# Fitting a minibinder to an aminoglycoside 2'-N-acetyltransferase

The target is aminoglycoside 2'-N-acetyltransferase from Streptomyces sp. PT12: MTEVRTAHTADLDPATLAAVRALLHQAFDGDLGDLDWEHALGGMHALAYADGELVGHASVVQRRVLHGGRSLRTGYVEGVGVRHDQRGRGHGAALMAALERVIRGAYDLGALSTTESARALYMSRGWLSWQGPTFALTPLGIVRTEEEDDGVYVLPVTARLDIEGELVCDWRDGDVW

The starting binder has 63 residues: DEDYPFTYPFLRRARRTVKAARRGRAEIVVDSDGNVYLDGRHVIRFSRAAARRVRRYIRRRLR

Backbone model:
Amino acid sequence: MTEVRTAHTADLDPATLAAVRALLHQAFDGDLGDLDWEHALGGMHALAYADGELVGHASVVQRRVLHGGRSLRTGYVEGVGVRHDQRGRGHGAALMAALERVIRGAYDLGALSTTESARALYMSRGWLSWQGPTFALTPLGIVRTEEEDDGVYVLPVTARLDIEGELVCDWRDGDVW
Amino acid sequence: DEDYPFTYPFLRRARRTVKAARRGRAEIVVDSDGNVYLDGRHVIRFSRAAARRVRRYIRRRLR
């Protein structure tokens, strides 16, 4: 039913990247900012096809997350979108399964930020809700990101995590988490 | 249609706006064009395409 292909950004030709961007733009009701797009690039993409058509995308990019005095190799999930007319058909689950395989094979943990509506889904897949305070490592130092609290989820692989402790993401422009 | 299980990026930003308003005990106002104000100060604009979802999300959180 759903065919999922994985490829690094560098292995996708310009036409495929343009199709992914257009799909995400449509999936997000026409609200995809330049930084939202940038955040999905530079890592592994999962592309979902149905009947030869691109119907969904998710990506995982490397970030550094600080916890317990260590810099953890983190697979950060971004750019998750399914075409509106294709929702409810298992494409999102297939995309996440593909990314979770990449995360378990290559990273110390997975991480993502979401709203309350997706909490049950991620927890059913084994992701843990981060309970401790969140931070970002900015050009001006480490700053508290209180508004991101309770919205960050992690998938432990090899990292030993105290989910009530501090979690610090590395810097990027736009939404840091 | 099935609830989309993954968050729209603009709804994550709406969530942060609500949390900031609650932490600061600010009145939050959302106009029909997607502009959001905290105590009369403009803090973020969502596109018109996103505005309906953002307004619904914020309305559910006003308590």

The target site has an acidic stretch that includes Glu116, Glu146, Glu147, Glu148, Asp150 and Asp175, and a less polar region around Phe28, Val80 and Leu121. The binder lays its first helix along the acidic residues and its N-terminal loop across the less polar region. Its second helix reaches target Asp29, Asp31 and Glu116.

All structures and outcomes here are computed, and none has been confirmed by experiment. Each candidate changes the template, the best binder found up to that point.

## 1. Alanine 20 to arginine

According to the prediction, the alanine 20 to arginine variant binds far worse than the template. Ala20, in the binder's first helix, packs against target Glu147. Arginine might seem a natural partner for that acid, but the candidate has no reliable placement on the target, so its contacts offer no explanation.

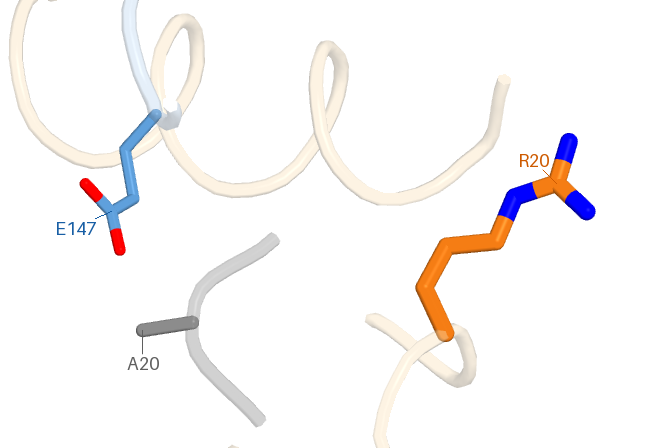
Alanine 20 to arginine, overlaid on the template's pose near target Glu147, with the old side chain gray, the new one orange and target residues blue. Dashes in these pictures mark polar contacts in a single prediction; the text goes by what most predictions agree on, which may be fewer bonds.

## 2. Arginine 53 to methionine, arginine 61 to tyrosine

If you change arginine 53 to methionine and arginine 61 to tyrosine, predicted binding goes down. These second-helix arginines form salt bridges with target Asp29 and Glu116, respectively, and their neutral replacements only graze those acids. Losing both charge pairs plausibly outweighs any relief from removing the positive charge near target Arg87.

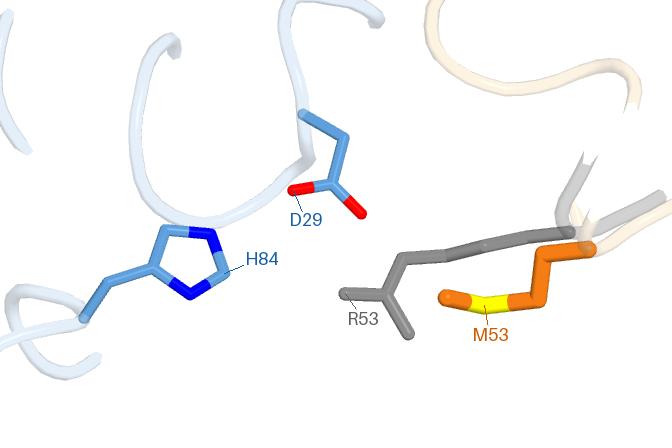
Arginine 53 to methionine, with target Asp29 and His84.

## 3. Threonine 7 to asparagine, arginine 61 to glutamine

With threonine 7 changed to asparagine and arginine 61 to glutamine, modelled binding is stronger than for the template. In the binder's loop, Thr7 hydrogen bonds to target Thr114 and Thr115. Asn7 keeps the bond to Thr114 and exchanges the other for one to the backbone of Ser113. Gln61 gives up the salt bridge to target Glu116, so that pair appears dispensable. Neither change can be credited alone, and both enter the template.

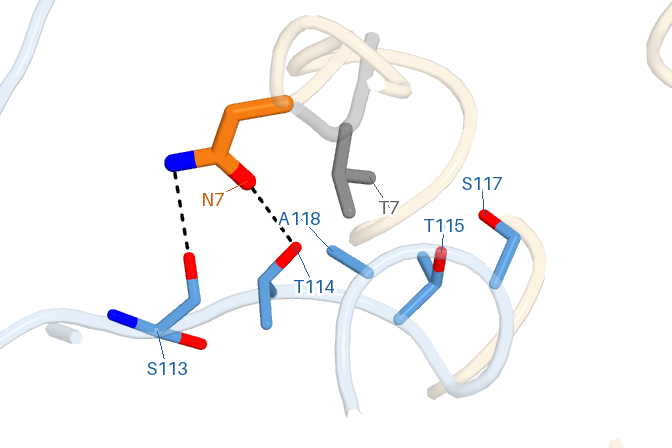
Threonine 7 to asparagine, with target Ser113, Thr114 and Thr115.

## 4. Tyrosine 8 to serine, serine 47 to threonine

Changing tyrosine 8 to serine and serine 47 to threonine is predicted to be roughly neutral for binding. Ser8 still touches target Phe28 but lacks the tyrosine's hydrogen bond to Arg87. In a later binder loop, Ser47 hydrogen bonds to target Asp31, whereas Thr47 bonds to it through its backbone and also packs against it. Gains and losses may cancel, and the template stays.

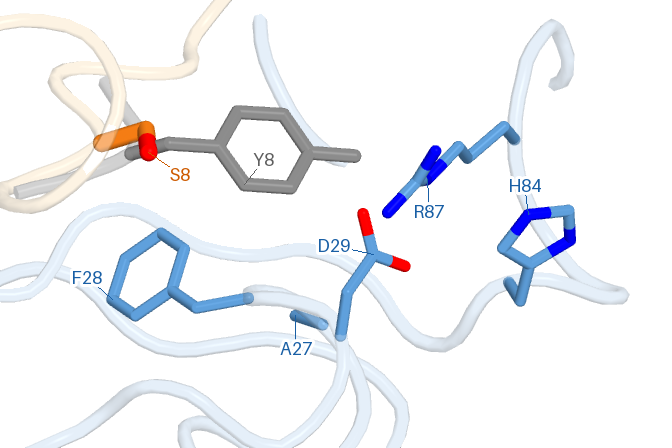
Tyrosine 8 to serine, with target Phe28, Asp29 and Arg87.

## 5. Threonine 17 to alanine, serine 47 to threonine

Together, threonine 17 to alanine and serine 47 to threonine decrease the binder's predicted affinity. Position 17, in the first helix, makes no lasting target contact with either side chain. Thr47 again engages target Asp31, while binder Phe10 gains contact with target Asp29 and binder Ala49 leaves target Gly30. These small shifts do not clearly explain the decline.

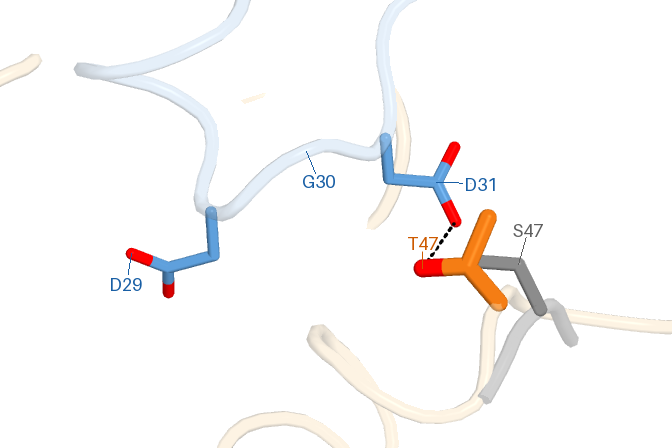
Serine 47 to threonine, with target Asp29, Gly30 and Asp31.

## 6. Alanine 20 to arginine, serine 47 to threonine

The variant combining alanine 20 to arginine with serine 47 to threonine is predicted to bind worse than the template. Arg20 only brushes target Glu147, and Thr47 packs on target Asp31 without the serine's hydrogen bond. Binder Arg13 gains a salt bridge to Asp31, but binder Arg23 loses its packing on target Glu146. The added charge finds no partner, which may leave the losses uncompensated.

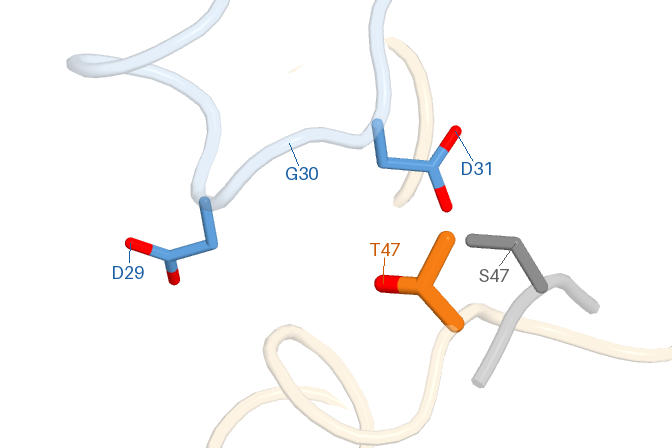
Serine 47 to threonine, beside target residues Asp29 to Asp31.

## 7. Tyrosine 4 to aspartate, alanine 20 to arginine

If you change tyrosine 4 to aspartate and alanine 20 to arginine, expected binding falls sharply. In the template, Tyr4 packs on target Leu121 and Ala20 on target Glu147. The candidate cannot be placed with confidence. A carboxylate is a poor match for leucine, but Arg20 has already fared badly alone, so the aspartate's share is unknown.

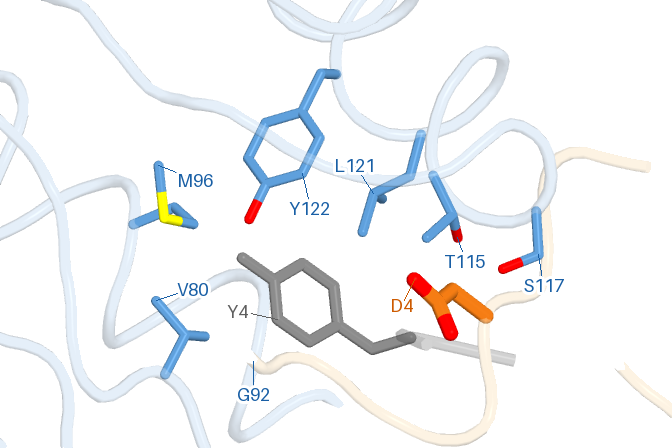
Tyrosine 4 to aspartate, overlaid on the template's pose, with target Val80, Leu121 and Tyr122.

## 8. Tyrosine 4 to glutamine, phenylalanine 6 to tryptophan

With tyrosine 4 changed to glutamine and phenylalanine 6 to tryptophan, predicted binding is stronger. Gln4 only skims target Ala118 and Leu121, giving up the tyrosine's packing. Trp6 keeps the phenylalanine's contacts with target Gly81, Val82 and Arg87 and extends to Gly92. Next door, binder Asn7 gains a backbone-to-backbone hydrogen bond with target Val80. The larger ring may seat the loop better, although its effect is not isolated. Both changes are carried forward.

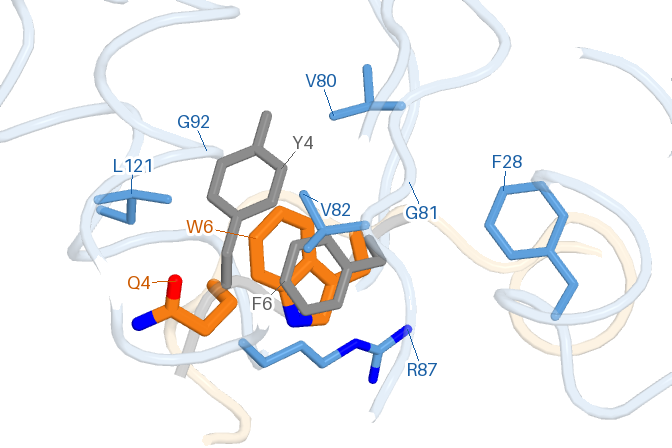
Phenylalanine 6 to tryptophan and tyrosine 4 to glutamine, with target Gly81, Val82, Arg87, Gly92 and Leu121.

## 9. Asparagine 7 to histidine, serine 47 to threonine

Changing asparagine 7 to histidine and serine 47 to threonine is likely, in the model, to be detrimental to binding. His7 packs on target Thr114 and Tyr122, but the backbone bond to Val80 disappears, and binder Trp6 loses contact with target Gly81. Thr47 keeps a hydrogen bond to target Asp31 and adds further contact there. A displaced N-terminal loop is a plausible cause, though the threonine may contribute.

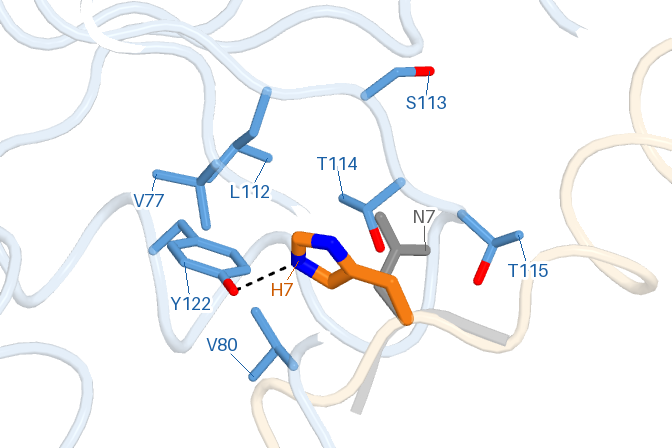
Asparagine 7 to histidine, with target Val80, Thr114 and Tyr122.

## 10. Tryptophan 6 to glutamate, arginine 12 to glutamine

Tryptophan 6 to glutamate, together with arginine 12 to glutamine, greatly decreases computed affinity, and no dependable complex emerges. The first change replaces the ring that lies against target Val82 and Gly92 with a charged group. The second removes a first-helix salt bridge to target Glu78, from a side chain that also contacts Ser113 and Thr114. Either loss could be responsible.

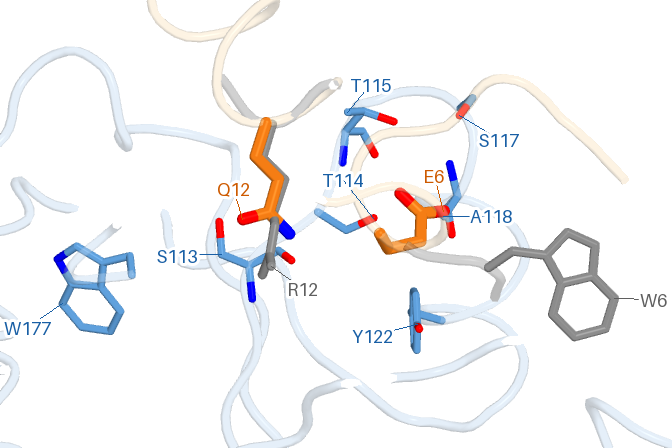
Arginine 12 to glutamine and tryptophan 6 to glutamate, overlaid on the template's pose, with target Ser113, Thr114 and Trp177.

## 11. Glutamate 2 to aspartate

According to the prediction, the glutamate 2 to aspartate variant binds about as well as the template. Both acids make only glancing contact with target Ser117, so shortening this loop side chain probably disturbs little. The template keeps Glu2.

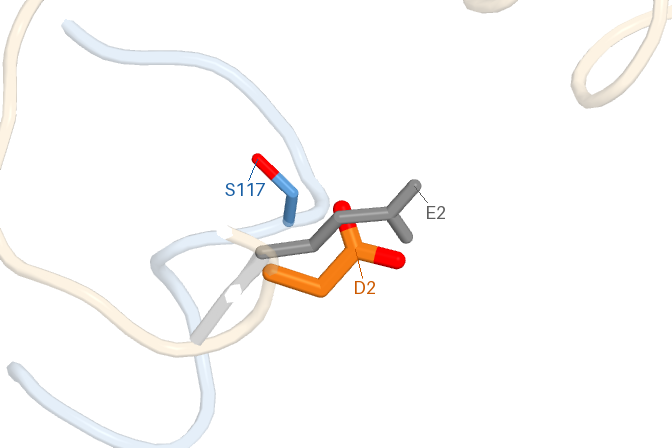
Glutamate 2 to aspartate, with target Ser117.

## 12. Alanine 20 to arginine

If you change alanine 20 to arginine in the present template, predicted binding goes up. Where the alanine simply packed on target Glu147, Arg20 now forms a salt bridge, and binder Arg12 gains a hydrogen bond to the backbone of target Trp177. The candidate becomes the template.

The same change accompanied weaker predicted binding in candidates 1, 6 and 7, all made before Gln4 and Trp6 arrived. One inference is that the revised loop holds the binder where the arginine can reach its partner. A change's value can depend on distant residues.

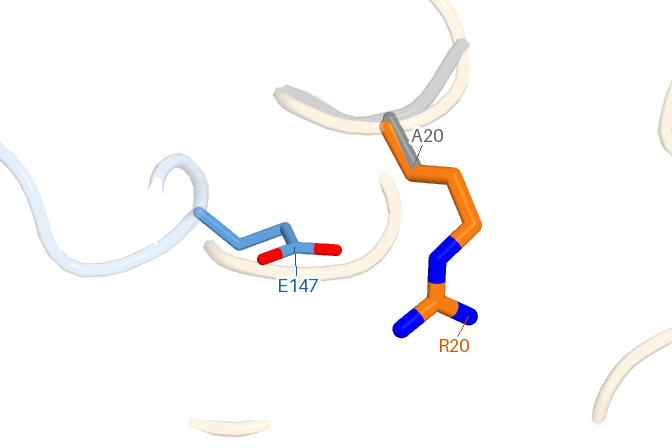
Alanine 20 to arginine, with target Glu147.

## 13. Tryptophan 6 to phenylalanine, asparagine 7 to serine

With tryptophan 6 changed to phenylalanine and asparagine 7 to serine, modelled binding is far weaker. Phe6 retains contact with target Val80, Val82 and Gly92 but not Gly81 or Arg87. Ser7 hydrogen bonds to target Thr114 in place of the asparagine's bonds to Val80. Binder Asp3 also loses its backbone bond to target Ser117. The pair seems to loosen the whole loop.

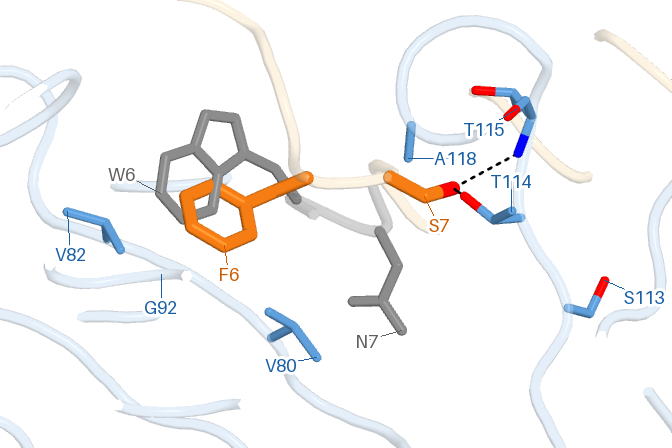
Tryptophan 6 to phenylalanine and asparagine 7 to serine, with target Val80, Val82, Gly92 and Thr114.

## 14. Arginine 15 to isoleucine

Arginine 15 to isoleucine is predicted to be highly detrimental, leaving the binder's position uncertain. From the first helix, Arg15 packs on target Thr115, pairs with Glu116 and hydrogen bonds to the backbones of Glu147 and Asp149. Isoleucine can supply neither the charge nor those bonds, which probably explains the loss.

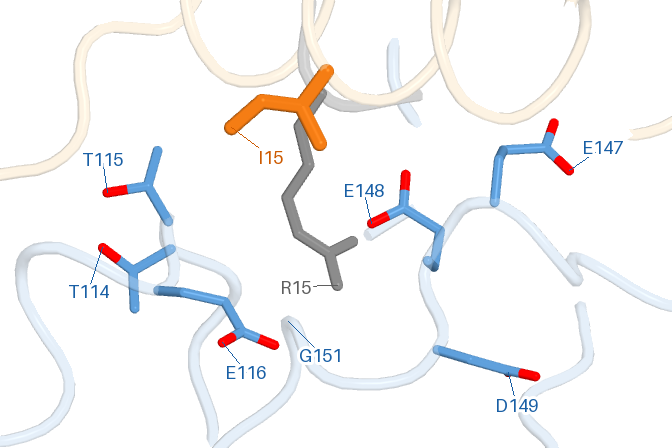
Arginine 15 to isoleucine, with target Thr115, Glu116, Glu147 and Asp149.

## 15. Arginine 12 to leucine

Within the binder, arginine 12 to leucine sharply decreases expected affinity and yields no credible placement. Leucine cannot reproduce the salt bridge to target Glu78 or the hydrogen bond to the backbone of Trp177. These apparently matter more than any repulsion from nearby target Arg172. Unlike candidate 10, this one isolates position 12.

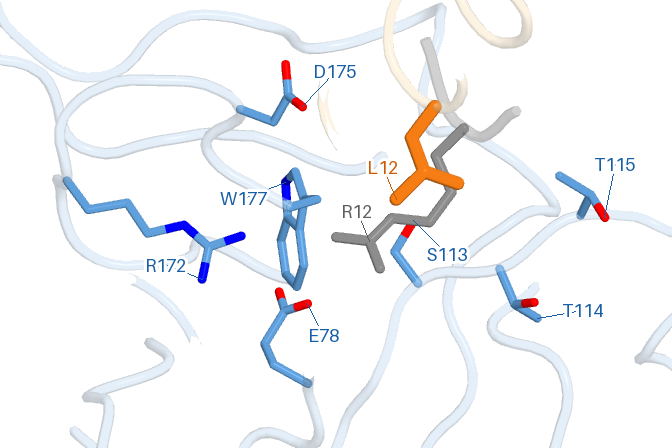
Arginine 12 to leucine, overlaid on the template's pose, with target Glu78, Arg172 and Trp177.

## 16. Glutamate 2 to valine, arginine 15 to methionine

The variant with glutamate 2 to valine and arginine 15 to methionine is predicted to bind far worse, with no well-defined pose. Glu2 hardly contacts target Ser117, so suspicion falls on position 15. Methionine is long and flexible but, like isoleucine, cannot pair with target Glu116 or donate side-chain hydrogen bonds. An effect of the valine cannot be excluded.

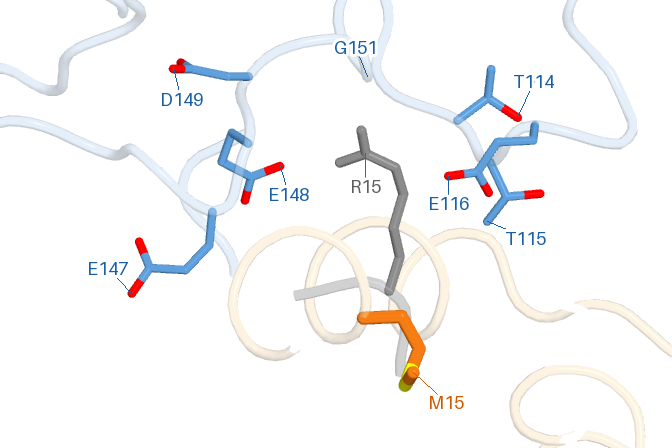
Arginine 15 to methionine, overlaid on the template's pose, with target Glu116, Glu147 and Asp149.

## 17. Arginine 20 to phenylalanine

If you change arginine 20 to phenylalanine, predicted binding drops steeply and the binder has no convincing position. The salt bridge to target Glu147 is no longer possible. Since alanine is tolerated here, the missing charge is probably only part of the cost, and a bulky nonpolar ring may fit poorly among the acids.

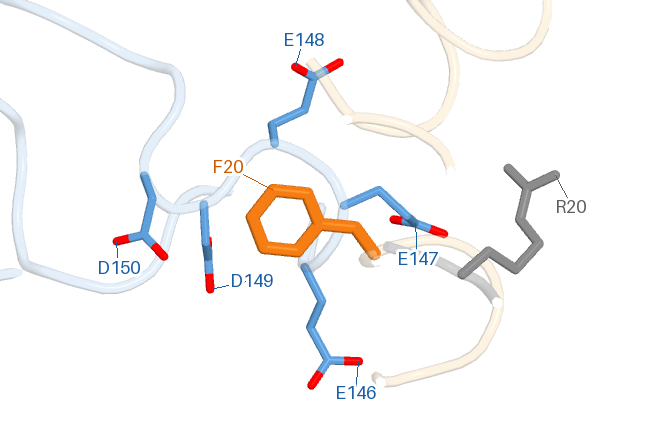
Arginine 20 to phenylalanine, overlaid on the template's pose, with target Glu146, Glu147 and Glu148.

## 18. Arginine 16 to lysine

With arginine 16 changed to lysine, computed binding is far weaker than for the template. Lys16 keeps the first-helix salt bridges to target Glu148 and Asp175. It loses packing on Asp175, and binder Arg12 loses its bond to target Trp177. Arginine's broad, flat guanidinium group may fit better, but these modest differences do not fully explain so large a drop.

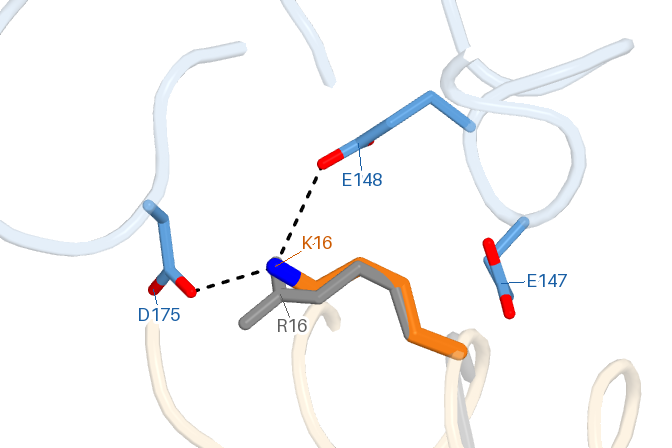
Arginine 16 to lysine, with target Glu147, Glu148 and Asp175.

## 19. Aspartate 3 to serine, arginine 13 to lysine

Changing aspartate 3 to serine and arginine 13 to lysine is predicted to be very detrimental, and no trustworthy complex results. Asp3 bonds to target Ser117 through its backbone, which serine could in principle also do. Arg13 bridges target Asp36 and Asp175, a span that lysine's single amino group may manage less well. The two effects cannot be separated.

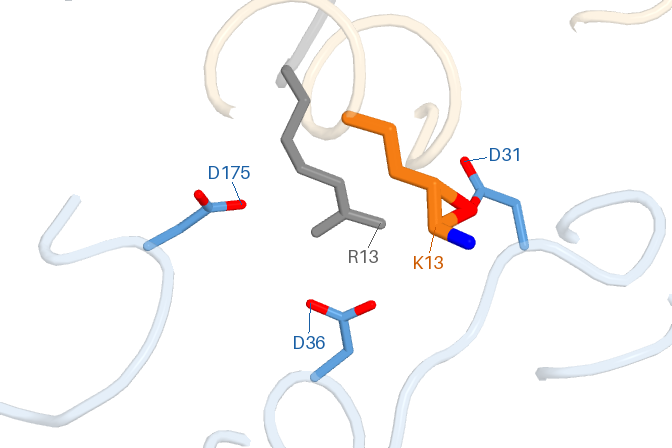
Arginine 13 to lysine, with target Asp31, Asp36 and Asp175.

## The final binder and what the target favors

The best design is candidate 12: DEDQPWNYPFLRRARRTVKRARRGRAEIVVDSDGNVYLDGRHVIRFSRAAARRVRRYIRRQLR

It differs from the start by Gln4, Trp6, Asn7, Arg20 and Gln61. It is predicted to bind far better than the starting binder, and its interface is modelled with confidence.

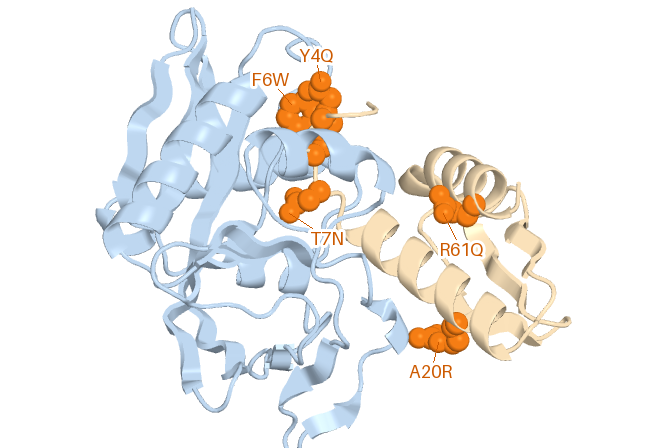
The final complex, with the target pale blue, the binder pale orange and the side chains that differ from the start as orange spheres.

The predictions favor a row of arginines on the binder's first helix. Arg12 pairs with target Glu78, Arg13 with Asp36 and Asp175, Arg15 with Glu116, and Arg16 with Glu148 and Asp175. Binder Lys19 and Arg23 extend the row to target Asp150 and Glu146. Arg20 adds a bridge to target Glu147, but it helps only in the template that already has Gln4 and Trp6.

In the binder's N-terminal loop, the predictions favor a large aromatic side chain at position 6, against target Val80, Val82 and Gly92, and asparagine at position 7, bonded to the backbone of Val80. This evidence comes from paired changes. Binder position 2 accepts either acid, and position 61 can do without its salt bridge.

The models argue against nonpolar side chains at binder positions 12 and 15, an aromatic ring at 20, and lysine at 16. Lysine at 13 and threonine at 47 are doubtful, though neither is tested alone. Above all, they favor keeping the loop's backbone hydrogen bonds intact while the helix presents arginines to the target's acids.